Nanobody design against the DUF3024 domain-containing protein from Brevibacterium

Target sequence: MAIPERDIRRIEEWCLEHSPEELRQRTYVTCTVSRLLVTISLWNLCPGRSGEDHDWIEETFARLRYTASRGEWSIYRMNRNLRWRYYDLFMPSPDINAALRCIDRDETFAFWG

Starting nanobody, numbered sequentially along the chain: QVQLQESGGGLVQAGGSLRLSCAASGTISSILLMGWYRQAPGKEREFVATIHDDGSTLYADSVKGRFTISRDNAKNTVYLQMNSLKPEDTAVYYCAVGVALPYNPGLKRTYWGQGTQVTVSS

All structures here were computed, and each verdict on binding is a prediction from a modeled interface, not a measurement.

Round 1. L33F, in CDR1, ranked far worse than the starting design. The nanobody's L33 had packed against target E107 and F109, and with phenylalanine there the model could not place the binder with confidence. The ring was probably too bulky or too rigid for a space that leucine fitted. The mutation was dropped.

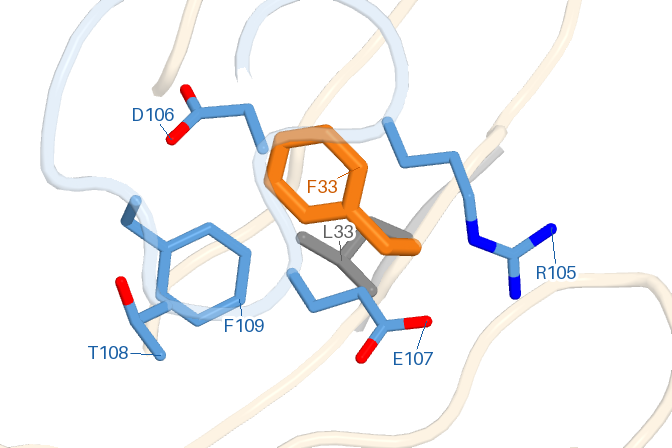
L33F beside target R105, D106, E107, T108 and F109, with the old side chain in gray, the new one in orange and target residues in blue. These views use one predicted model apiece and draw its polar contacts as dashes; some don't hold up in repeat predictions, and the text doesn't count them.

Round 2. L101Y, in CDR3, was predicted to strengthen binding relative to the starting design. Neither the leucine nor the tyrosine kept up a contact with the target, so the contacts did not explain the gain. An effect on the shape of the loop was possible but unproven. L101Y was carried forward as the best design so far.

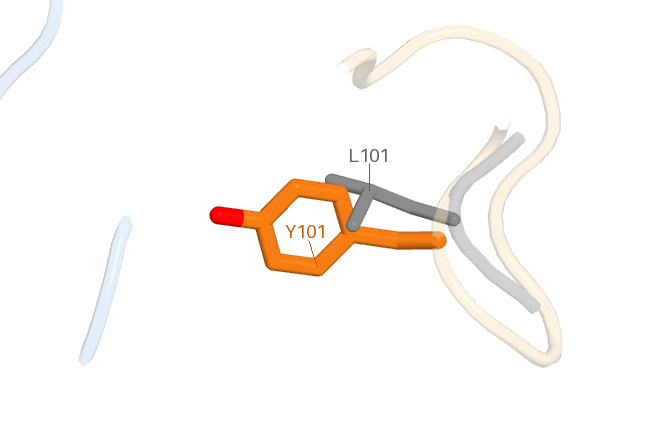
L101Y, with no target residue near enough to be drawn.

Round 3. T50D, in CDR2, was predicted to destabilize the complex severely. The threonine had hydrogen-bonded to the backbone of target E107 and packed against E107 and F109, while the aspartate variant had no reliable pose. A negative charge was likely unwelcome between a glutamate and an aromatic ring, and aspartate also lacks threonine's hydroxyl donor and methyl group. T50 stayed.

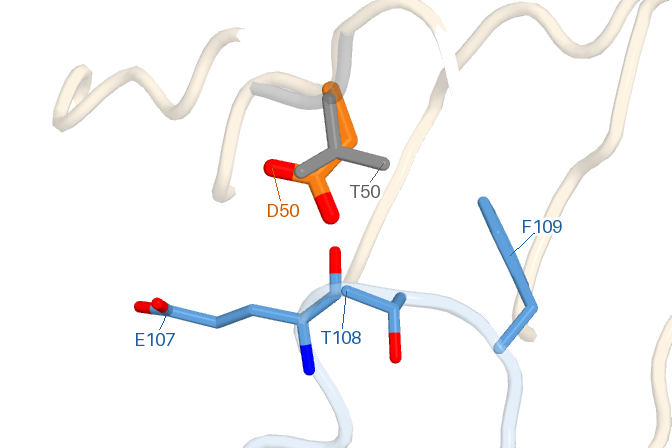
T50D laid onto the earlier design's pose, with target E107, T108 and F109.

Round 4. With D54Y, also in CDR2, the nanobody was far less likely to bind, by the model. D54 had formed a salt bridge with target R105, and no dependable binding mode emerged after its replacement. Tyrosine removed the complementary charge and added a large ring, either of which could have upset the way this loop met the arginine. The aspartate was kept.

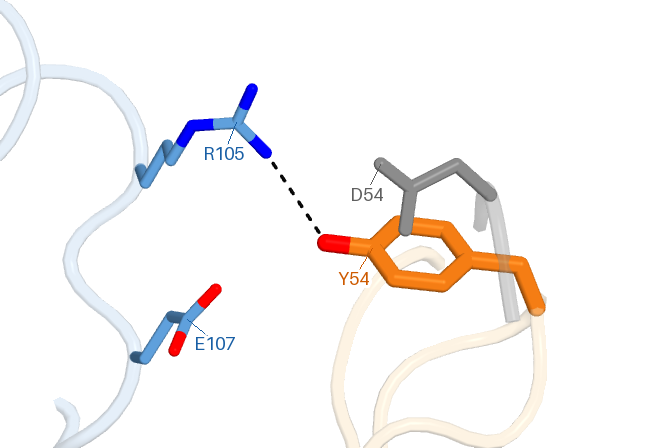
D54Y with target R105 and E107.

Round 5. A96I, at the base of CDR3, ranked worse than the best design so far. Alanine and isoleucine both packed against target F109, so the larger side chain brought no new partner. The likely reading was that a methyl group already filled the available room and a branched chain crowded the ring. A96 was retained.

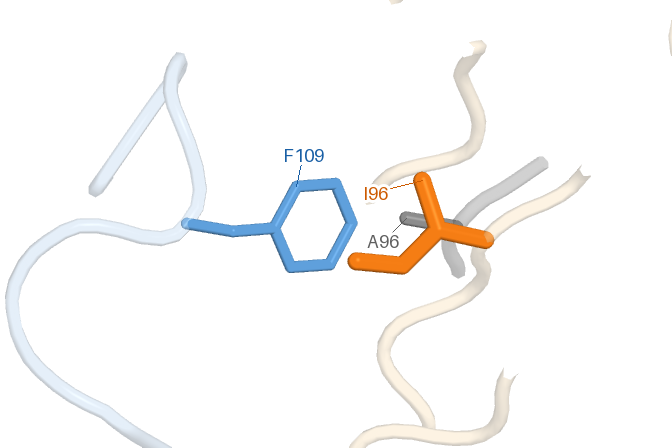
A96I with target F109.

Round 6. K108R, in CDR3, left predicted binding about the same. In the best design so far, the lysine hydrogen-bonded to the backbone of target D104 and packed against target W112. Arginine kept both interactions and also reached the backbone of target R105, without a clear benefit. Either long, positive side chain seemed able to lie along the tryptophan and donate hydrogen bonds beyond it. The lysine stayed.

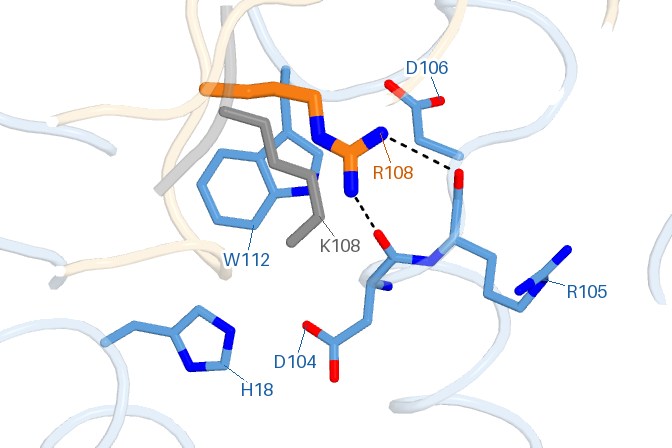
K108R among target H18, D104, R105, D106 and W112.

Round 7. The CDR3 mutation Y103L made little difference to the ranking. The nanobody's Y103 had packed against target L23 in the starting model, but by this point it only grazed target E22, and leucine did the same. Such a marginal contact suggested that neither the ring nor its hydroxyl contributed much. Y103L was not adopted.

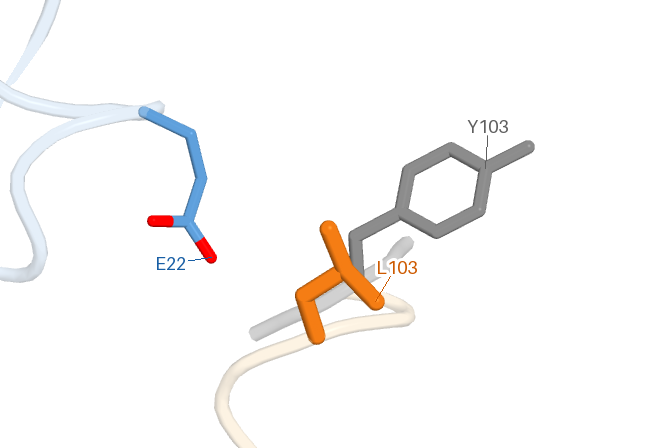
Y103L with target E22.

Round 8. H52G, in CDR2, was predicted to weaken binding greatly. The histidine had packed against target R105 and hydrogen-bonded to its backbone, and without it the model found no convincing arrangement of the two proteins. Glycine left no side chain to support the arginine and may also have loosened the loop carrying binder D54 and S56, the other partners of R105. H52 was kept.

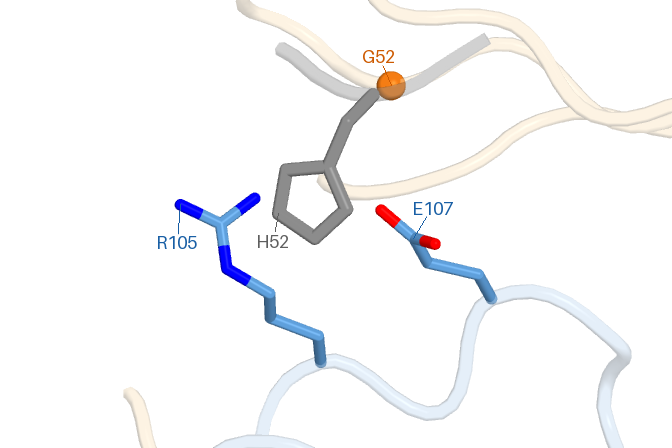
H52G with target R105 and E107.

Round 9. K108I ranked far below the best design so far. The lysine's hydrogen bond to the backbone of target D104 and its packing on target W112 gave way to an uncertain pose. Isoleucine is hydrophobic, but it is shorter, branched and unable to donate a side-chain hydrogen bond. Since arginine had been tolerated, the position appeared to need reach and a positive, hydrogen-bonding tip. The mutation was discarded.

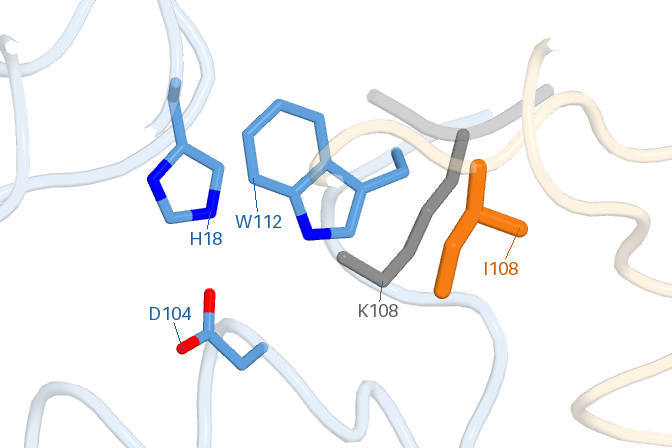
K108I with target H18, D104 and W112.

Round 10. L33F, tried this time on the design carrying L101Y, was predicted to diminish binding sharply. As in round 1, the leucine had packed against target E107 and F109, and the phenylalanine variant could not be positioned reliably. The repeat suggested a local problem of fit that the tyrosine in CDR3 did nothing to relieve. L33 remained.

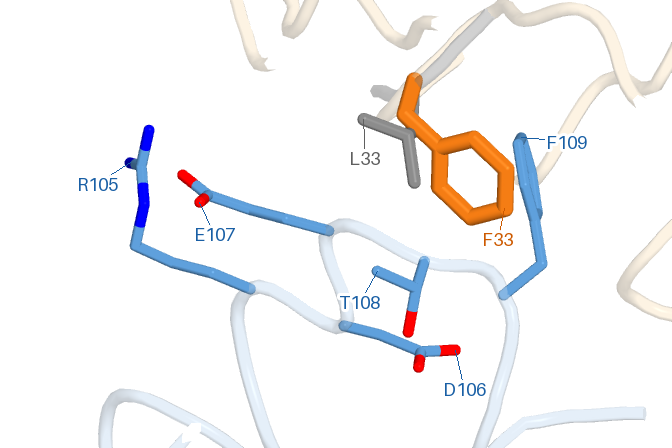
L33F superimposed on the earlier design's pose, with target R105, D106, E107, T108 and F109.

Round 11. G106R, in CDR3, was predicted to boost binding. The glycine had only brushed target H18 and W112, whereas arginine packed against the helical target residues E17 and H18. Elsewhere, binder Y101 began to pack against target T27. The gain may have come from giving the loop a side chain to rest on the helix, or from restraining a flexible glycine position. The best design so far now carried L101Y/G106R.

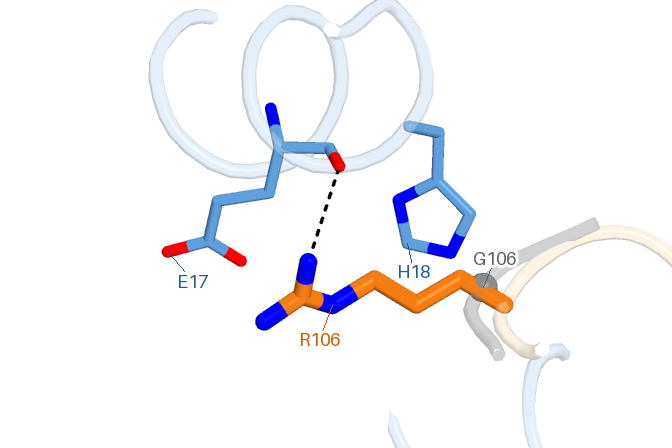
G106R with target E17 and H18.

Round 12. L33V made the nanobody much less likely to bind, by the model. Leucine's packing against target E107 and F109 was replaced by a pose too uncertain to interpret. Valine is shorter and branches next to the backbone, so it may have fallen short of those residues. With both a larger and a smaller hydrophobic residue faring badly, leucine's particular shape seemed to matter, and it was kept.

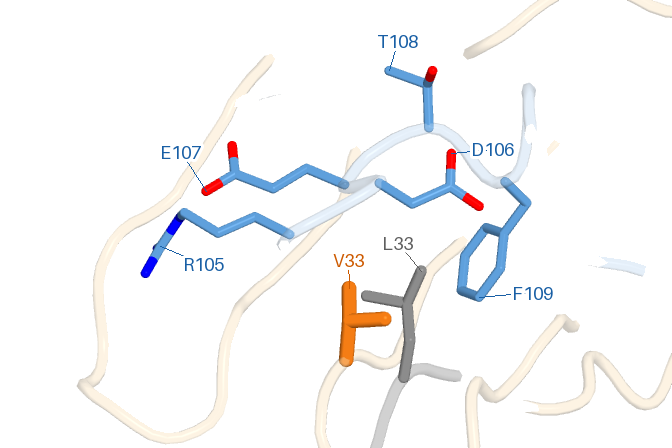
L33V beside target R105, D106, E107, T108 and F109.

Round 13. For H52D, the prediction was a strongly destabilized complex. In the best design so far the histidine packed against target R105, and the aspartate variant yielded no trustworthy pose. An acid near an arginine can look attractive, but binder D54 already supplied one and target E107 lay nearby. Together with round 8, this suggested that the packing surface of the histidine ring was what the site needed. H52 stayed.

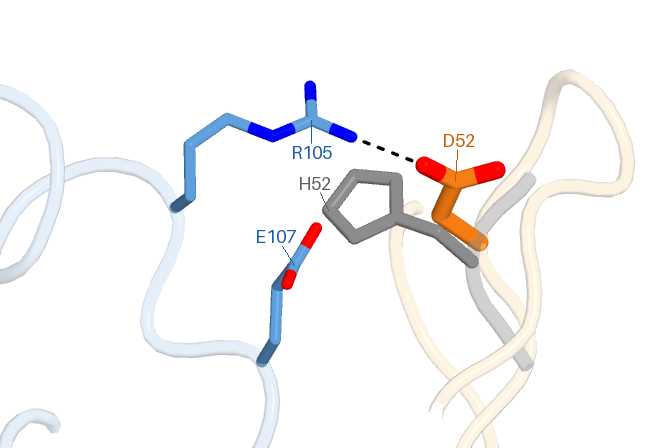
H52D with target R105 and E107.

Round 14. Y101F was predicted to weaken binding. In the best design so far, the tyrosine packed against target T27 and hydrogen-bonded to target N44, both on strands. Phenylalanine lost the hydrogen bond and made only glancing contact with T27. The two residues differ by just a hydroxyl, which implied that this group helped hold the ring in place, although it did not account for the contact-free gain in round 2. Y101 was retained.

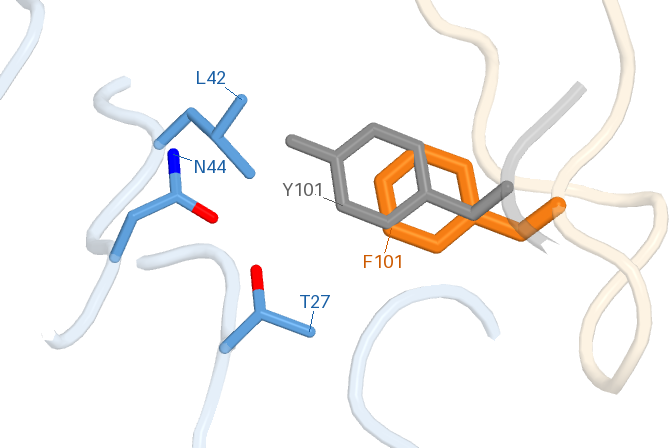
Y101F with target T27, L42 and N44.

Round 15. G98L, in CDR3, ranked better than the best design so far. Glycine had hardly reached target F109, while leucine packed against it, plausibly covering more of the hydrophobic ring. Binder K108 also gained a salt bridge with target D104, and binder T110 gained a backbone-to-backbone hydrogen bond with target W112. The benefit may therefore have included a better seating of the rest of the loop. L101Y/G106R/G98L went forward.

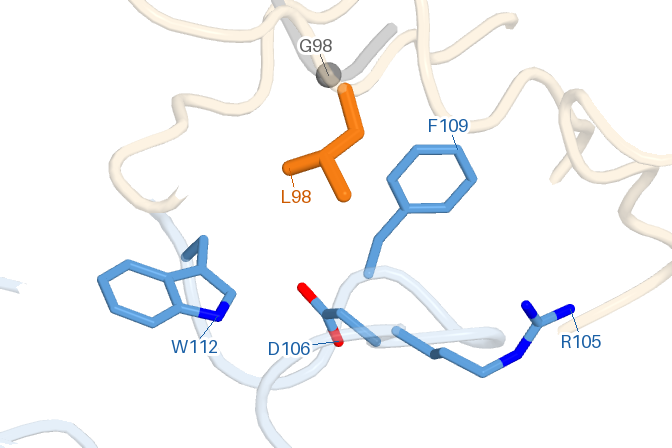
G98L among target R105, D106, F109 and W112.

Round 16. G35L, at the end of CDR1, was predicted to diminish binding drastically. This glycine, too, had made only faint contact with target F109, but with leucine the model settled on no credible pose. Position 35 lies on a strand among binder L33, Y37, T50 and A96, all of which packed against F109. The missing side chain probably created the hollow that the ring occupied, and leucine would have filled it. G35 was kept.

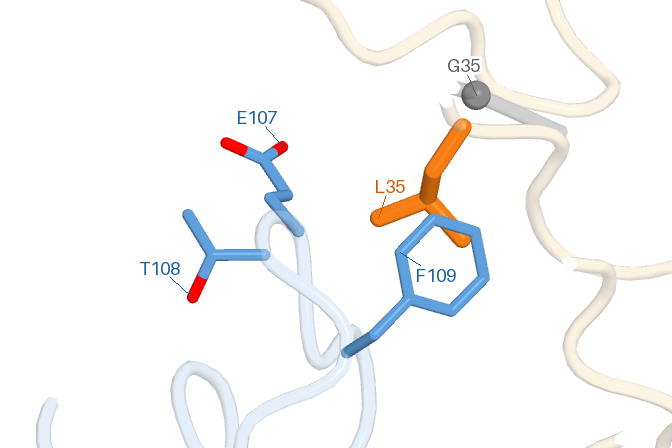
G35L placed on the earlier design's pose, with target E107, T108 and F109.

Round 17. R106A ranked about level with the best design so far. Arginine had packed against target E17 and H18 and formed a salt bridge with E17. Alanine gave up E17 but still packed against H18 and hydrogen-bonded to it through its backbone. In the framework, binder E44 gained a salt bridge with target R80, and binder R45 no longer sat close to that like charge. The E17 salt bridge thus appeared dispensable, though the framework changes may have offset its loss. R106 stayed.

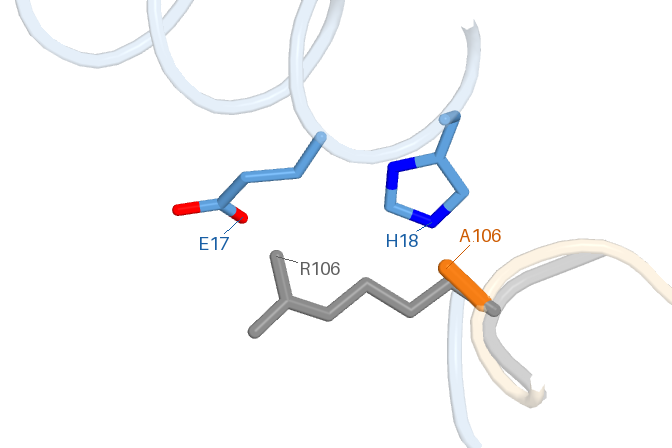
R106A with target E17 and H18.

Round 18. A96E ranked far worse than the best design so far. Alanine had packed against target F109, and the glutamate variant could not be placed with any certainty. Isoleucine had already suggested that room was limited here, and glutamate probably added the cost of burying a charge against an aromatic ring. The mutation was dropped.

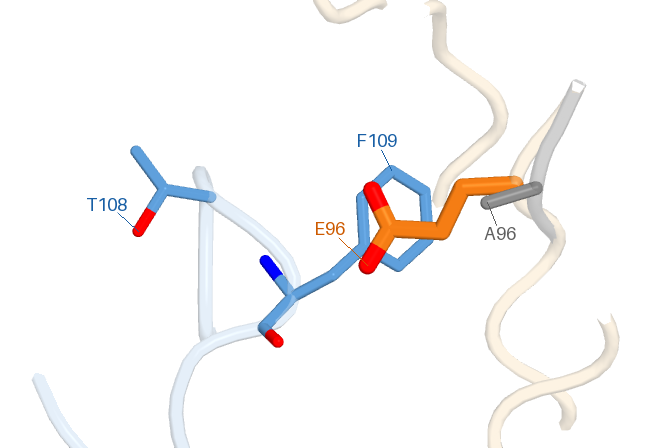
A96E overlaid on the earlier design's pose, with target T108 and F109.

The best design overall was the one from round 15, G98L/L101Y/G106R, with all its mutations in CDR3. It ranked far better than the starting nanobody, and its interface was predicted with confidence.

Final sequence: QVQLQESGGGLVQAGGSLRLSCAASGTISSILLMGWYRQAPGKEREFVATIHDDGSTLYADSVKGRFTISRDNAKNTVYLQMNSLKPEDTAVYYCAVLVAYPYNPRLKRTYWGQGTQVTVSS

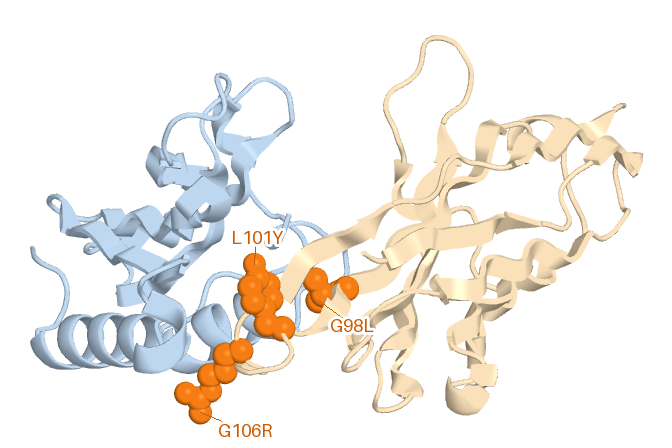
The whole final complex, with the target in pale blue, the nanobody in pale orange and the side chains that differ from the start as orange spheres.

The predictions favor a binder that encloses target F109 in a closely fitted, uncharged pocket. That meant leucine at binder positions 33 and 98, threonine at 50, alanine at 96 and glycine at 35. Framework Y37 and F47 packed against the neighboring target T108, and binder T110 held target W112 and G113, though none of these binder residues was varied. Extra bulk helped at 98 but should be avoided at 33, 35 and 96, as should shortening L33 or placing an acid at 50 or 96.

Around target R105, the predictions favor keeping histidine at binder 52 for packing and aspartate at 54 for the salt bridge, with the untested S56 adding a hydrogen bond. Target D104 and W112 are best met by a long, positive side chain at binder 108, where lysine and arginine both served and isoleucine did not.

Toward the edge, tyrosine was preferred to leucine or phenylalanine at binder 101, although its contacts with target T27 and N44 were not steady features of the final model. Position 106 favored a side chain against target H18, with alanine doing about as well as arginine, and 103 accepted tyrosine or leucine. The predictions leave some freedom at those last two positions, and very little in the residues that already fit around target F109 and R105.